The binding site on archaeal ribonuclease P protein component 1 posed a mixed chemical problem. Hydrophobic side chains lay beside exposed backbone groups and a cluster of acidic residues, so a binder had to cover greasy surface without leaving polar groups stranded. All structures and effects on binding described here came from computation, and none was measured.

Target sequence: MEGKCYKITKENVLAHELIGLKTSVIESTDPKRVGVKGIILDETQKTFIINSSGVKKIIPKKECVFEFDLNGEKVLIEGKKILKRSEERTKDYRG

The starting design was a helical minibinder of 84 residues: SRERERILEELNEMLVEVREVNQKGNDSKKELKAFRREMMRRFNALAKRSKKVARFKERFRRVINLPLYFLIKFLVRVIRAIRQ

The two are predicted to dock like this:
Amino acid sequence: MEGKCYKITKENVLAHELIGLKTSVIESTDPKRVGVKGIILDETQKTFIINSSGVKKIIPKKECVFEFDLNGEKVLIEGKKILKRSEERTKDYRG
Amino acid sequence: SRERERILEELNEMLVEVREVNQKGNDSKKELKAFRREMMRRFNALAKRSKKVARFKERFRRVINLPLYFLIKFLVRVIRAIRQ
């Protein structure tokens, strides 16, 4: 609340709520997950629940690399770096 | 249930819209005020349909006029509560 940036950027995405963002799985240890894209409906410590064309898919974070489009800038996030819920991430992130 | 899913769908639509407005920014105080009023209308309509949503009305009143970042966080909390 203290003058922190309220917009999501590549520098602070790890400290923001991710539910409601569109994302794409661009790399995964399971090739069937590559290409899954849609709106993040929910986030647990280890997974995203993604609405992919009306189908809810449970995607493990650790095994995947996610792409987010932030105002036309594509940002890649390794799922292993976000193994906390957003509430816990915002406590740890000072940016 | 189908009603719970419909409520979640509307909340997610609101969340997407609030994120878009927040990320774009809006220089017009009049346009932002109208957007907040529309979000209030939609949230209040949901609260009439769901006791779980209705429990959040007082907190909604406190956050609706704050920077939109806080409305995003609020909507996420409501979505999670409805999913429980």

It met the target mainly through its first and fourth helices. Each new design was made from, and compared with, the best so far, called the incumbent.

## Design 1: position 15

L15A reduced predicted target engagement relative to the starting design. In the binder's first helix, L15 had packed against target I19 and G20, and with alanine the complex could not be placed reliably. Glycine leaves an open patch of surface, which a methyl group was probably too short to cover.

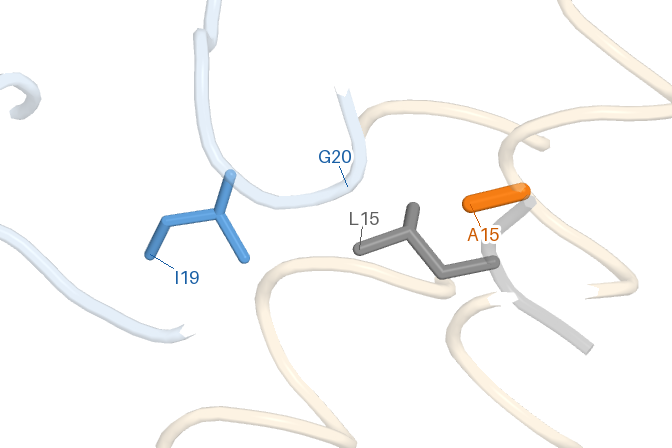
L15A beside target I19 and G20, with the old side chain gray, the new one orange and target residues blue. Only one of the repeated predictions is pictured each time, with dashes for its possible hydrogen bonds; the text counts only contacts that most of the models share.

## Design 2: position 15

With L15Q, the binder was predicted to bind worse. No dependable binding mode emerged. Glutamine offered more reach than alanine but brought a polar amide toward target I19 and G20, suggesting that length alone could not replace leucine.

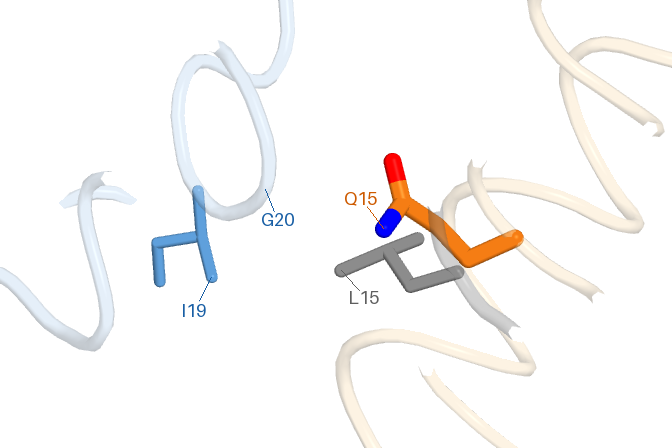
L15Q with target I19 and G20.

## Design 3: positions 23, 25 and 69

The predicted effect of Q23I+G25K+Y69I on binding was negative. Binder Q23 had hydrogen-bonded to the backbone of target I8 and packed on N71, loop residue G25 had grazed target K7, and Y69 in the fourth helix had rested on target Y6 and H16. The new arrangement was uncertain, and no single mutation could be blamed.

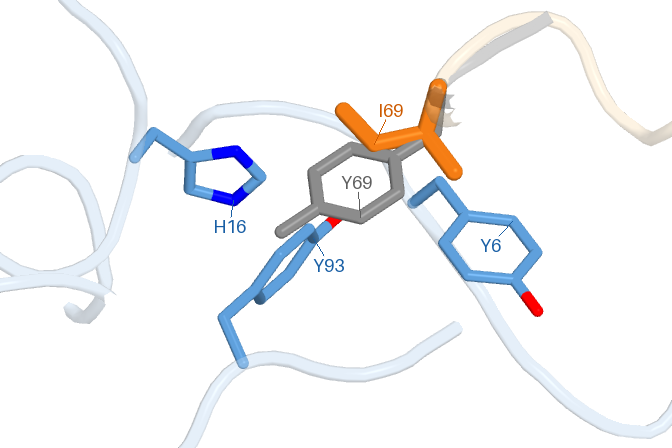
Y69I with target Y6, H16 and Y93.

## Design 4: position 70

F70M seemed to diminish predicted affinity. Binder F70, in the fourth helix, had packed on target M1 and Y6, whereas the methionine variant had no well-defined placement. A flexible chain may have been a poor substitute for a flat ring against the tyrosine.

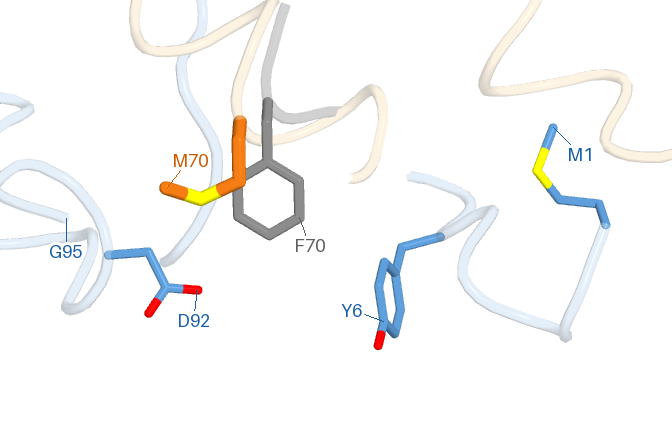
F70M with target M1, Y6, D92 and G95.

## Design 5: position 15

In silico, the L15K variant's affinity declined relative to the incumbent. Its docking was unresolved, and lysine would have brought a charge to the patch at target I19 and G20. Together with alanine and glutamine, this suggested that the position needed a sizeable, nonpolar side chain.

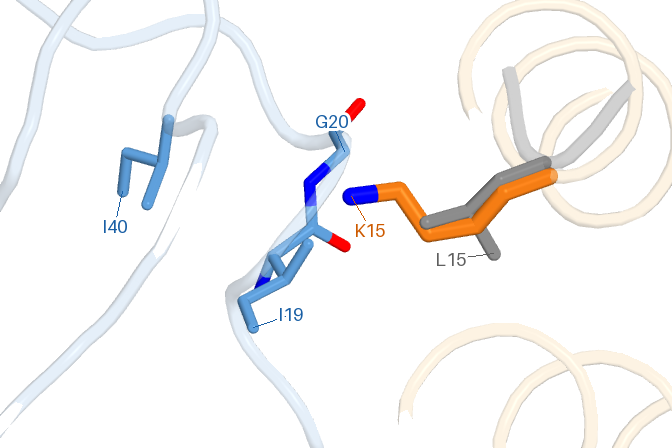
L15K laid onto the earlier design's pose, with target I19, G20 and I40.

## Design 6: positions 25, 69 and 70

G25Y+Y69M+F70K lowered predicted target engagement. It added bulk to the binder loop near target K7 and removed both fourth-helix rings that had packed on target Y6. Losing that aromatic packing was a plausible cause, but the complex was too uncertain to separate the mutations.

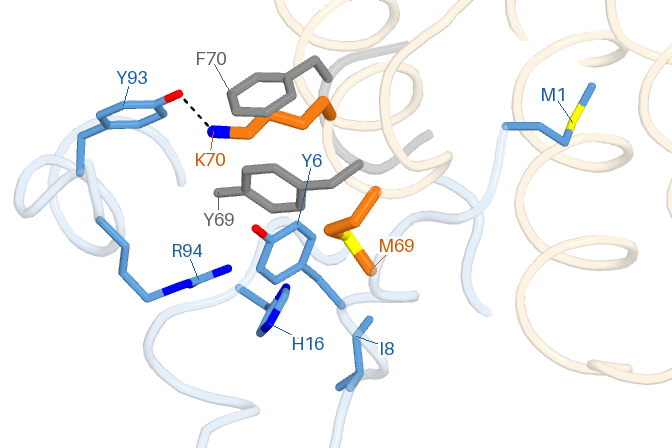
Y69M and F70K with target M1, Y6, H16 and Y93 among the residues drawn.

## Design 7: position 19

With R19Q, the binder was predicted to bind far better, and this design became the incumbent. In the first helix, glutamine kept the arginine's hydrogen bonds to the backbone of target E17 and I19 and its packing on G20 and L21. Elsewhere, binder I72 gained packing on target E17, while binder Q23 lost its bond to the target I8 backbone.

These small changes did not readily explain so large a gain. One inference was that a shorter, neutral amide satisfied the same backbone groups without the cost of confining a long, charged side chain.

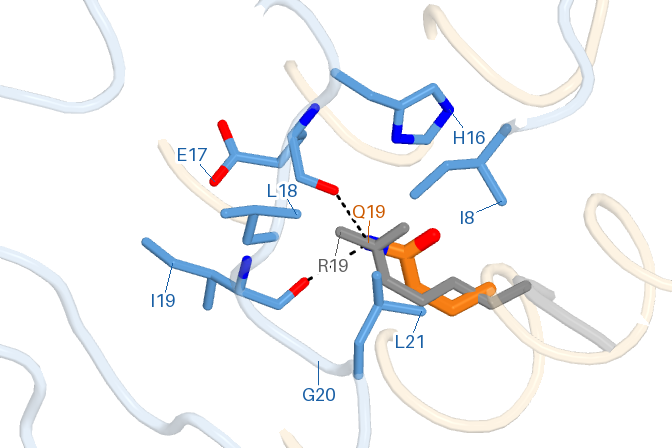
R19Q with target E17, I19, G20, L21 and their neighbours.

## Design 8: positions 76, 80 and 83

The predicted effect of V76A+R80V+R83E was strongly negative. Along the binder's fourth helix, V76 had packed on target E17 and I19, R80 had formed salt bridges with target D42 and E87, and R83 had also paired with D42. No credible complex remained. Removing both positive charges and adding a glutamate probably suited this acidic patch poorly, although the smaller residue at 76 may have contributed.

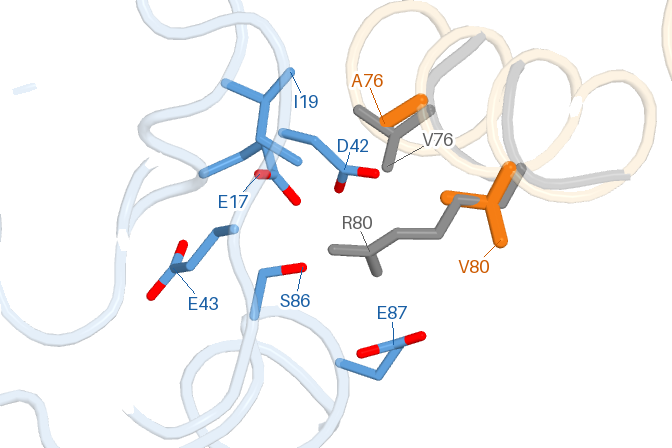
R80V and V76A laid onto the earlier design's pose, with target E17, I19, D42 and E87 among the residues drawn.

## Design 9: position 80

R80Y seemed to diminish predicted affinity sharply. Besides its salt bridges, binder R80 had hydrogen-bonded to target S86 and the backbone of E43, despite lying near the like charge of target R85. The tyrosine variant could not be positioned with confidence, presumably because a neutral ring could not sustain that polar network.

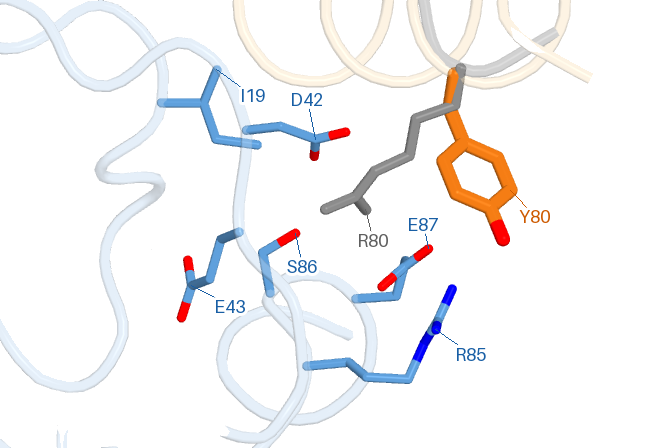
R80Y laid onto the earlier design's pose, with target D42, E43, R85, S86 and E87 among the residues drawn.

## Design 10: positions 19, 24 and 67

In silico, the affinity of Q19R+K24N+P67N fell far below the incumbent's. Binder K24 had only brushed target K7 and N71, and loop residue P67 had packed on target Y6. The variant's contacts could not be established. Restoring arginine at binder position 19 undid an earlier gain and might have sufficed, leaving the other mutations hard to judge.

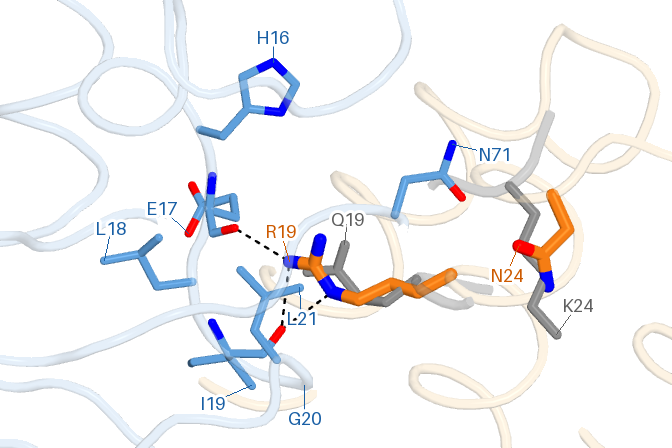
Q19R and K24N with target E17, I19, G20, L21 and N71 among the residues drawn.

## Design 11: position 69

Y69L reduced predicted target engagement. Binder Y69 had packed on target Y6, H16 and Y93, and leucine kept the tyrosines but lost H16. Binder Q19 gained a hydrogen bond to that histidine, apparently without making up for the lost packing.

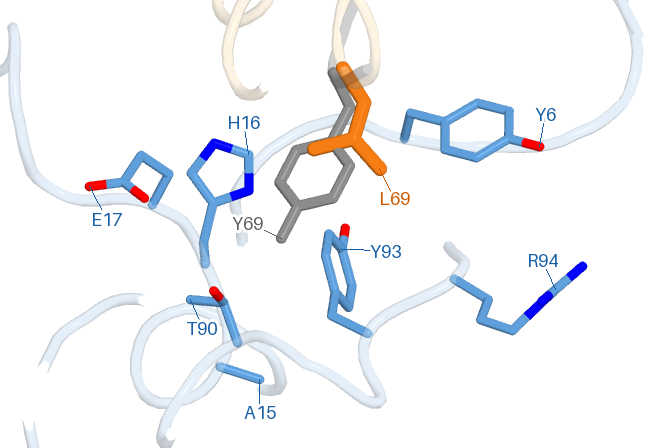
Y69L with target Y6, H16, Y93 and nearby residues.

## Design 12: position 23

With Q23I, the binder was predicted to bind better, and the mutation was carried forward. In the incumbent's first helix, Q23 had packed on target I8, L70 and N71 and hydrogen-bonded to the D69 backbone. Isoleucine gave up that bond, kept the packing and added target L21, which suggested that this largely aliphatic patch suited a branched hydrocarbon.

Binder Q19 also gained a bond to target H16, while binder N22 lost its bond to the target Y6 backbone and binder Y69 left target Y93. Q23I had appeared in design 3 as well, where its companions or the different background evidently masked its value.

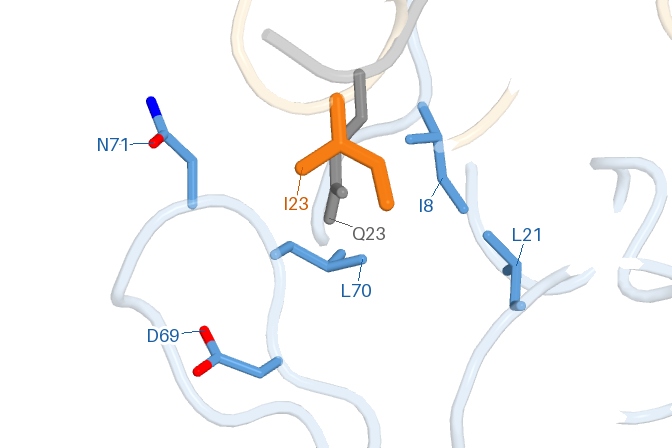
Q23I with target I8, L21, D69, L70 and N71.

## Design 13: positions 12, 19 and 80

N12F+Q19L+R80M had a strongly negative predicted effect on binding. Binder N12 had made only marginal contact with target L41, but Q19 and R80 had both hydrogen-bonded to the target backbone, and R80 had supplied salt bridges. Their nonpolar replacements could do neither, a likely reason why no reliable complex emerged, though the causes were not separated.

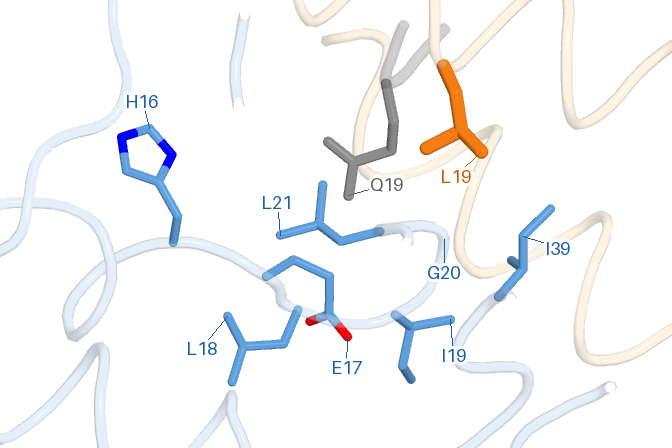
Q19L with target H16, E17, I19, G20, L21 and nearby residues.

## Design 14: position 22

N22Q seemed to leave predicted affinity about intact, and it was not adopted. In the first helix, N22 had skimmed target Y6, K7, I8 and H16. Glutamine packed on I8 and made a hydrogen bond with it, backbone to backbone. However, binder I23 lost target I8, and binder Y69 and F70 lost target Y6, so gains and losses may have cancelled.

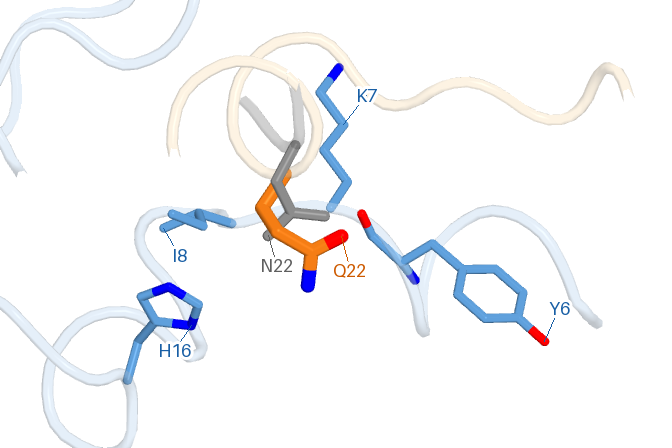
N22Q with target Y6, K7, I8 and H16.

## Design 15: positions 19, 23 and 80

In silico, the affinity of Q19R+I23L+R80K declined steeply. Binder R19 kept the backbone bonds but lost target H16, and binder L23 kept target L70 and N71 but lost I8 and L21. Binder K80 paired with target E17 and E87 and still bonded to S86, but gave up D42 and the E43 backbone.

Elsewhere, binder R83 gained a bond to the target L41 backbone and binder I72 lost target E17. Modest substitutions had thus shed contacts at each mutated site, though their shares of the decline were unknown.

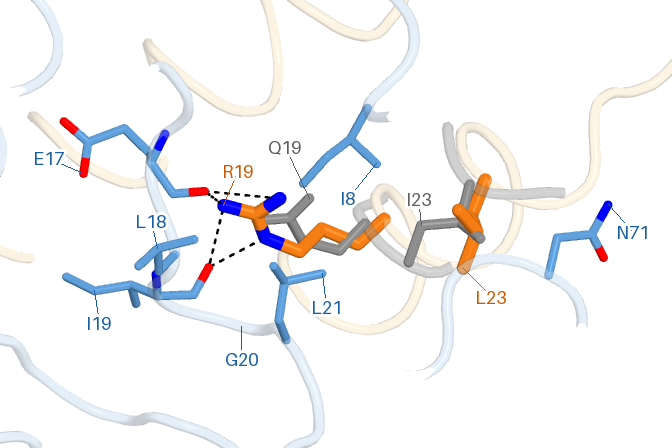
Q19R and I23L with target I8, E17, I19, L21 and N71 among the residues drawn.

## Design 16: positions 12, 22 and 69

N12Y+N22Q+Y69K improved predicted target engagement and became the incumbent. Binder Y12, in the first helix, packed on target L41 and hydrogen-bonded to its backbone, where asparagine had hardly reached. Binder Q22 packed on target Y6 and I8 and made the main-chain bond with I8, while binder K69 traded target Y6 and H16 for Y93.

Binder I23 lost target I8, and binder P67 and F70 lost target Y6. Since N22Q alone had been neutral, the gain probably required at least one other mutation. Tyrosine's pairing of ring and hydroxyl made Y12 a plausible contributor, but it was never tested alone.

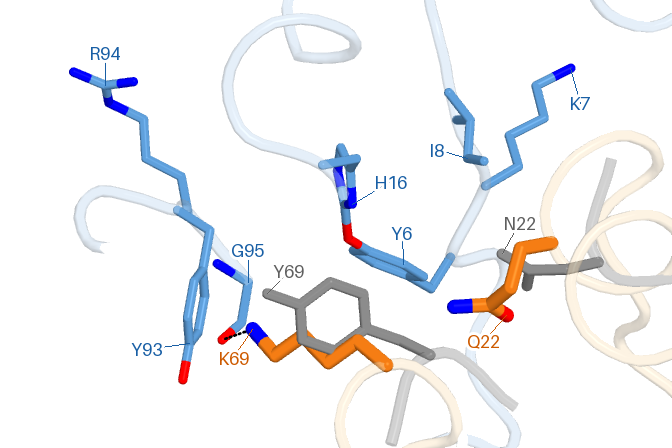
Y69K and N22Q with target Y6, I8, H16 and Y93 among the residues drawn.

## Design 17: position 19

With Q19L, the binder was predicted to bind far worse, and its placement became uncertain. Leucine might have covered target G20 and L21, but it could not replace glutamine's hydrogen bonds to the E17 and I19 backbone. This single mutation pointed to a need for polar atoms here.

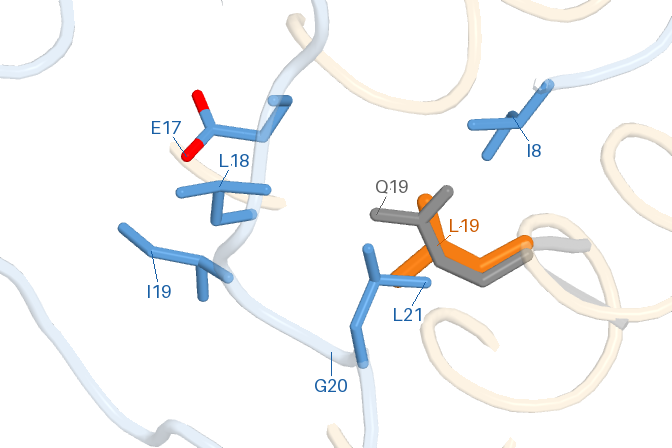
Q19L laid onto the earlier design's pose, with target E17, I19, G20, L21 and nearby residues.

## Design 18: positions 12, 19 and 23

The predicted effect of Y12R+Q19M+I23V was strongly negative. It removed the binder's ring from target L41, took away the amide that bonded to the target backbone, and shortened the side chain facing target L21, L70 and N71. With no trustworthy structure, any of these could have been responsible.

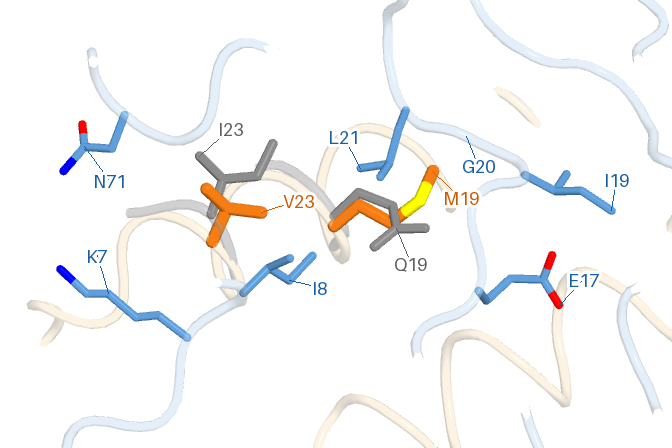
Q19M and I23V laid onto the earlier design's pose, with target E17, I19, L21 and N71 among the residues drawn.

## Design 19: position 23

I23H seemed to diminish predicted affinity greatly. Binder I23 had packed on target L21, L70 and N71, and histidine yielded no convincing binding mode. Its flat, polar ring probably fitted this patch less well than isoleucine did.

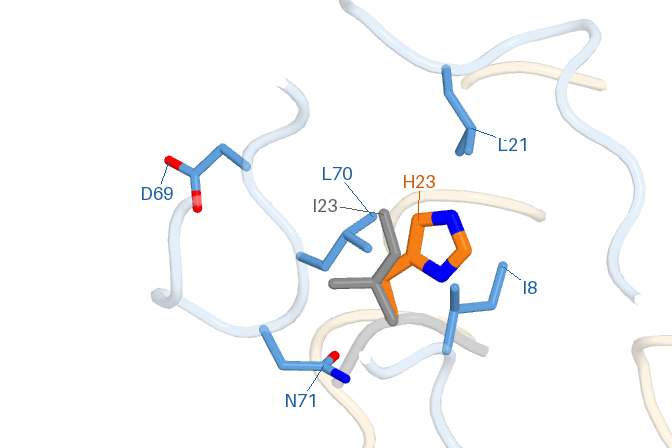
I23H with target I8, L21, D69, L70 and N71.

## What the predictions favored

Design 16 was the best overall, with a confidently modelled interface and far better predicted binding than the start. It carried N12Y+R19Q+N22Q+Q23I+Y69K.

Final sequence: SRERERILEELYEMLVEVQEVQIKGNDSKKELKAFRREMMRRFNALAKRSKKVARFKERFRRVINLPLKFLIKFLVRVIRAIRQ

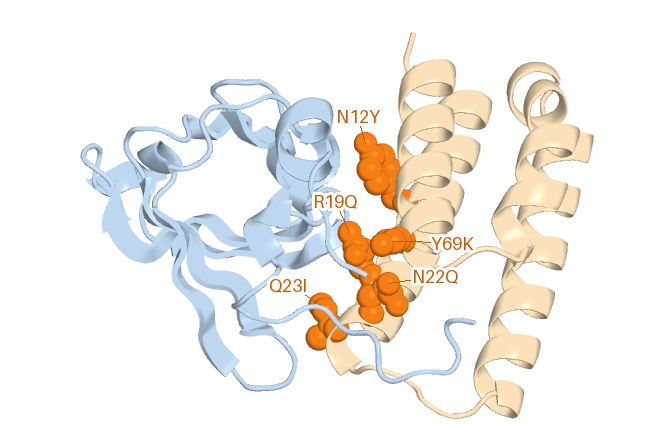
The whole final complex, with the target pale blue, the binder pale orange and side chains that differ from the start as orange spheres.

The predictions favored a binder that alternated packing with hydrogen bonding along its first helix: leucine at 15 over target I19 and G20, glutamine at 19 against the target E17 and I19 backbone, and isoleucine at 23 on target L21, L70 and N71. On the fourth helix, they favored arginine at 80 between target D42 and E87. Binder Y12, Q22, K69, V76 and R83 supported this core, although their benefits were not isolated.

The choices to avoid were small or polar residues at binder position 15, arginine or a nonpolar residue at 19, histidine at 23, and loss of the arginine at 80. Around target Y6, replacing a binder ring with leucine or methionine alone was unfavorable, yet the best design did without that ring packing, so the preference there appeared to depend on context.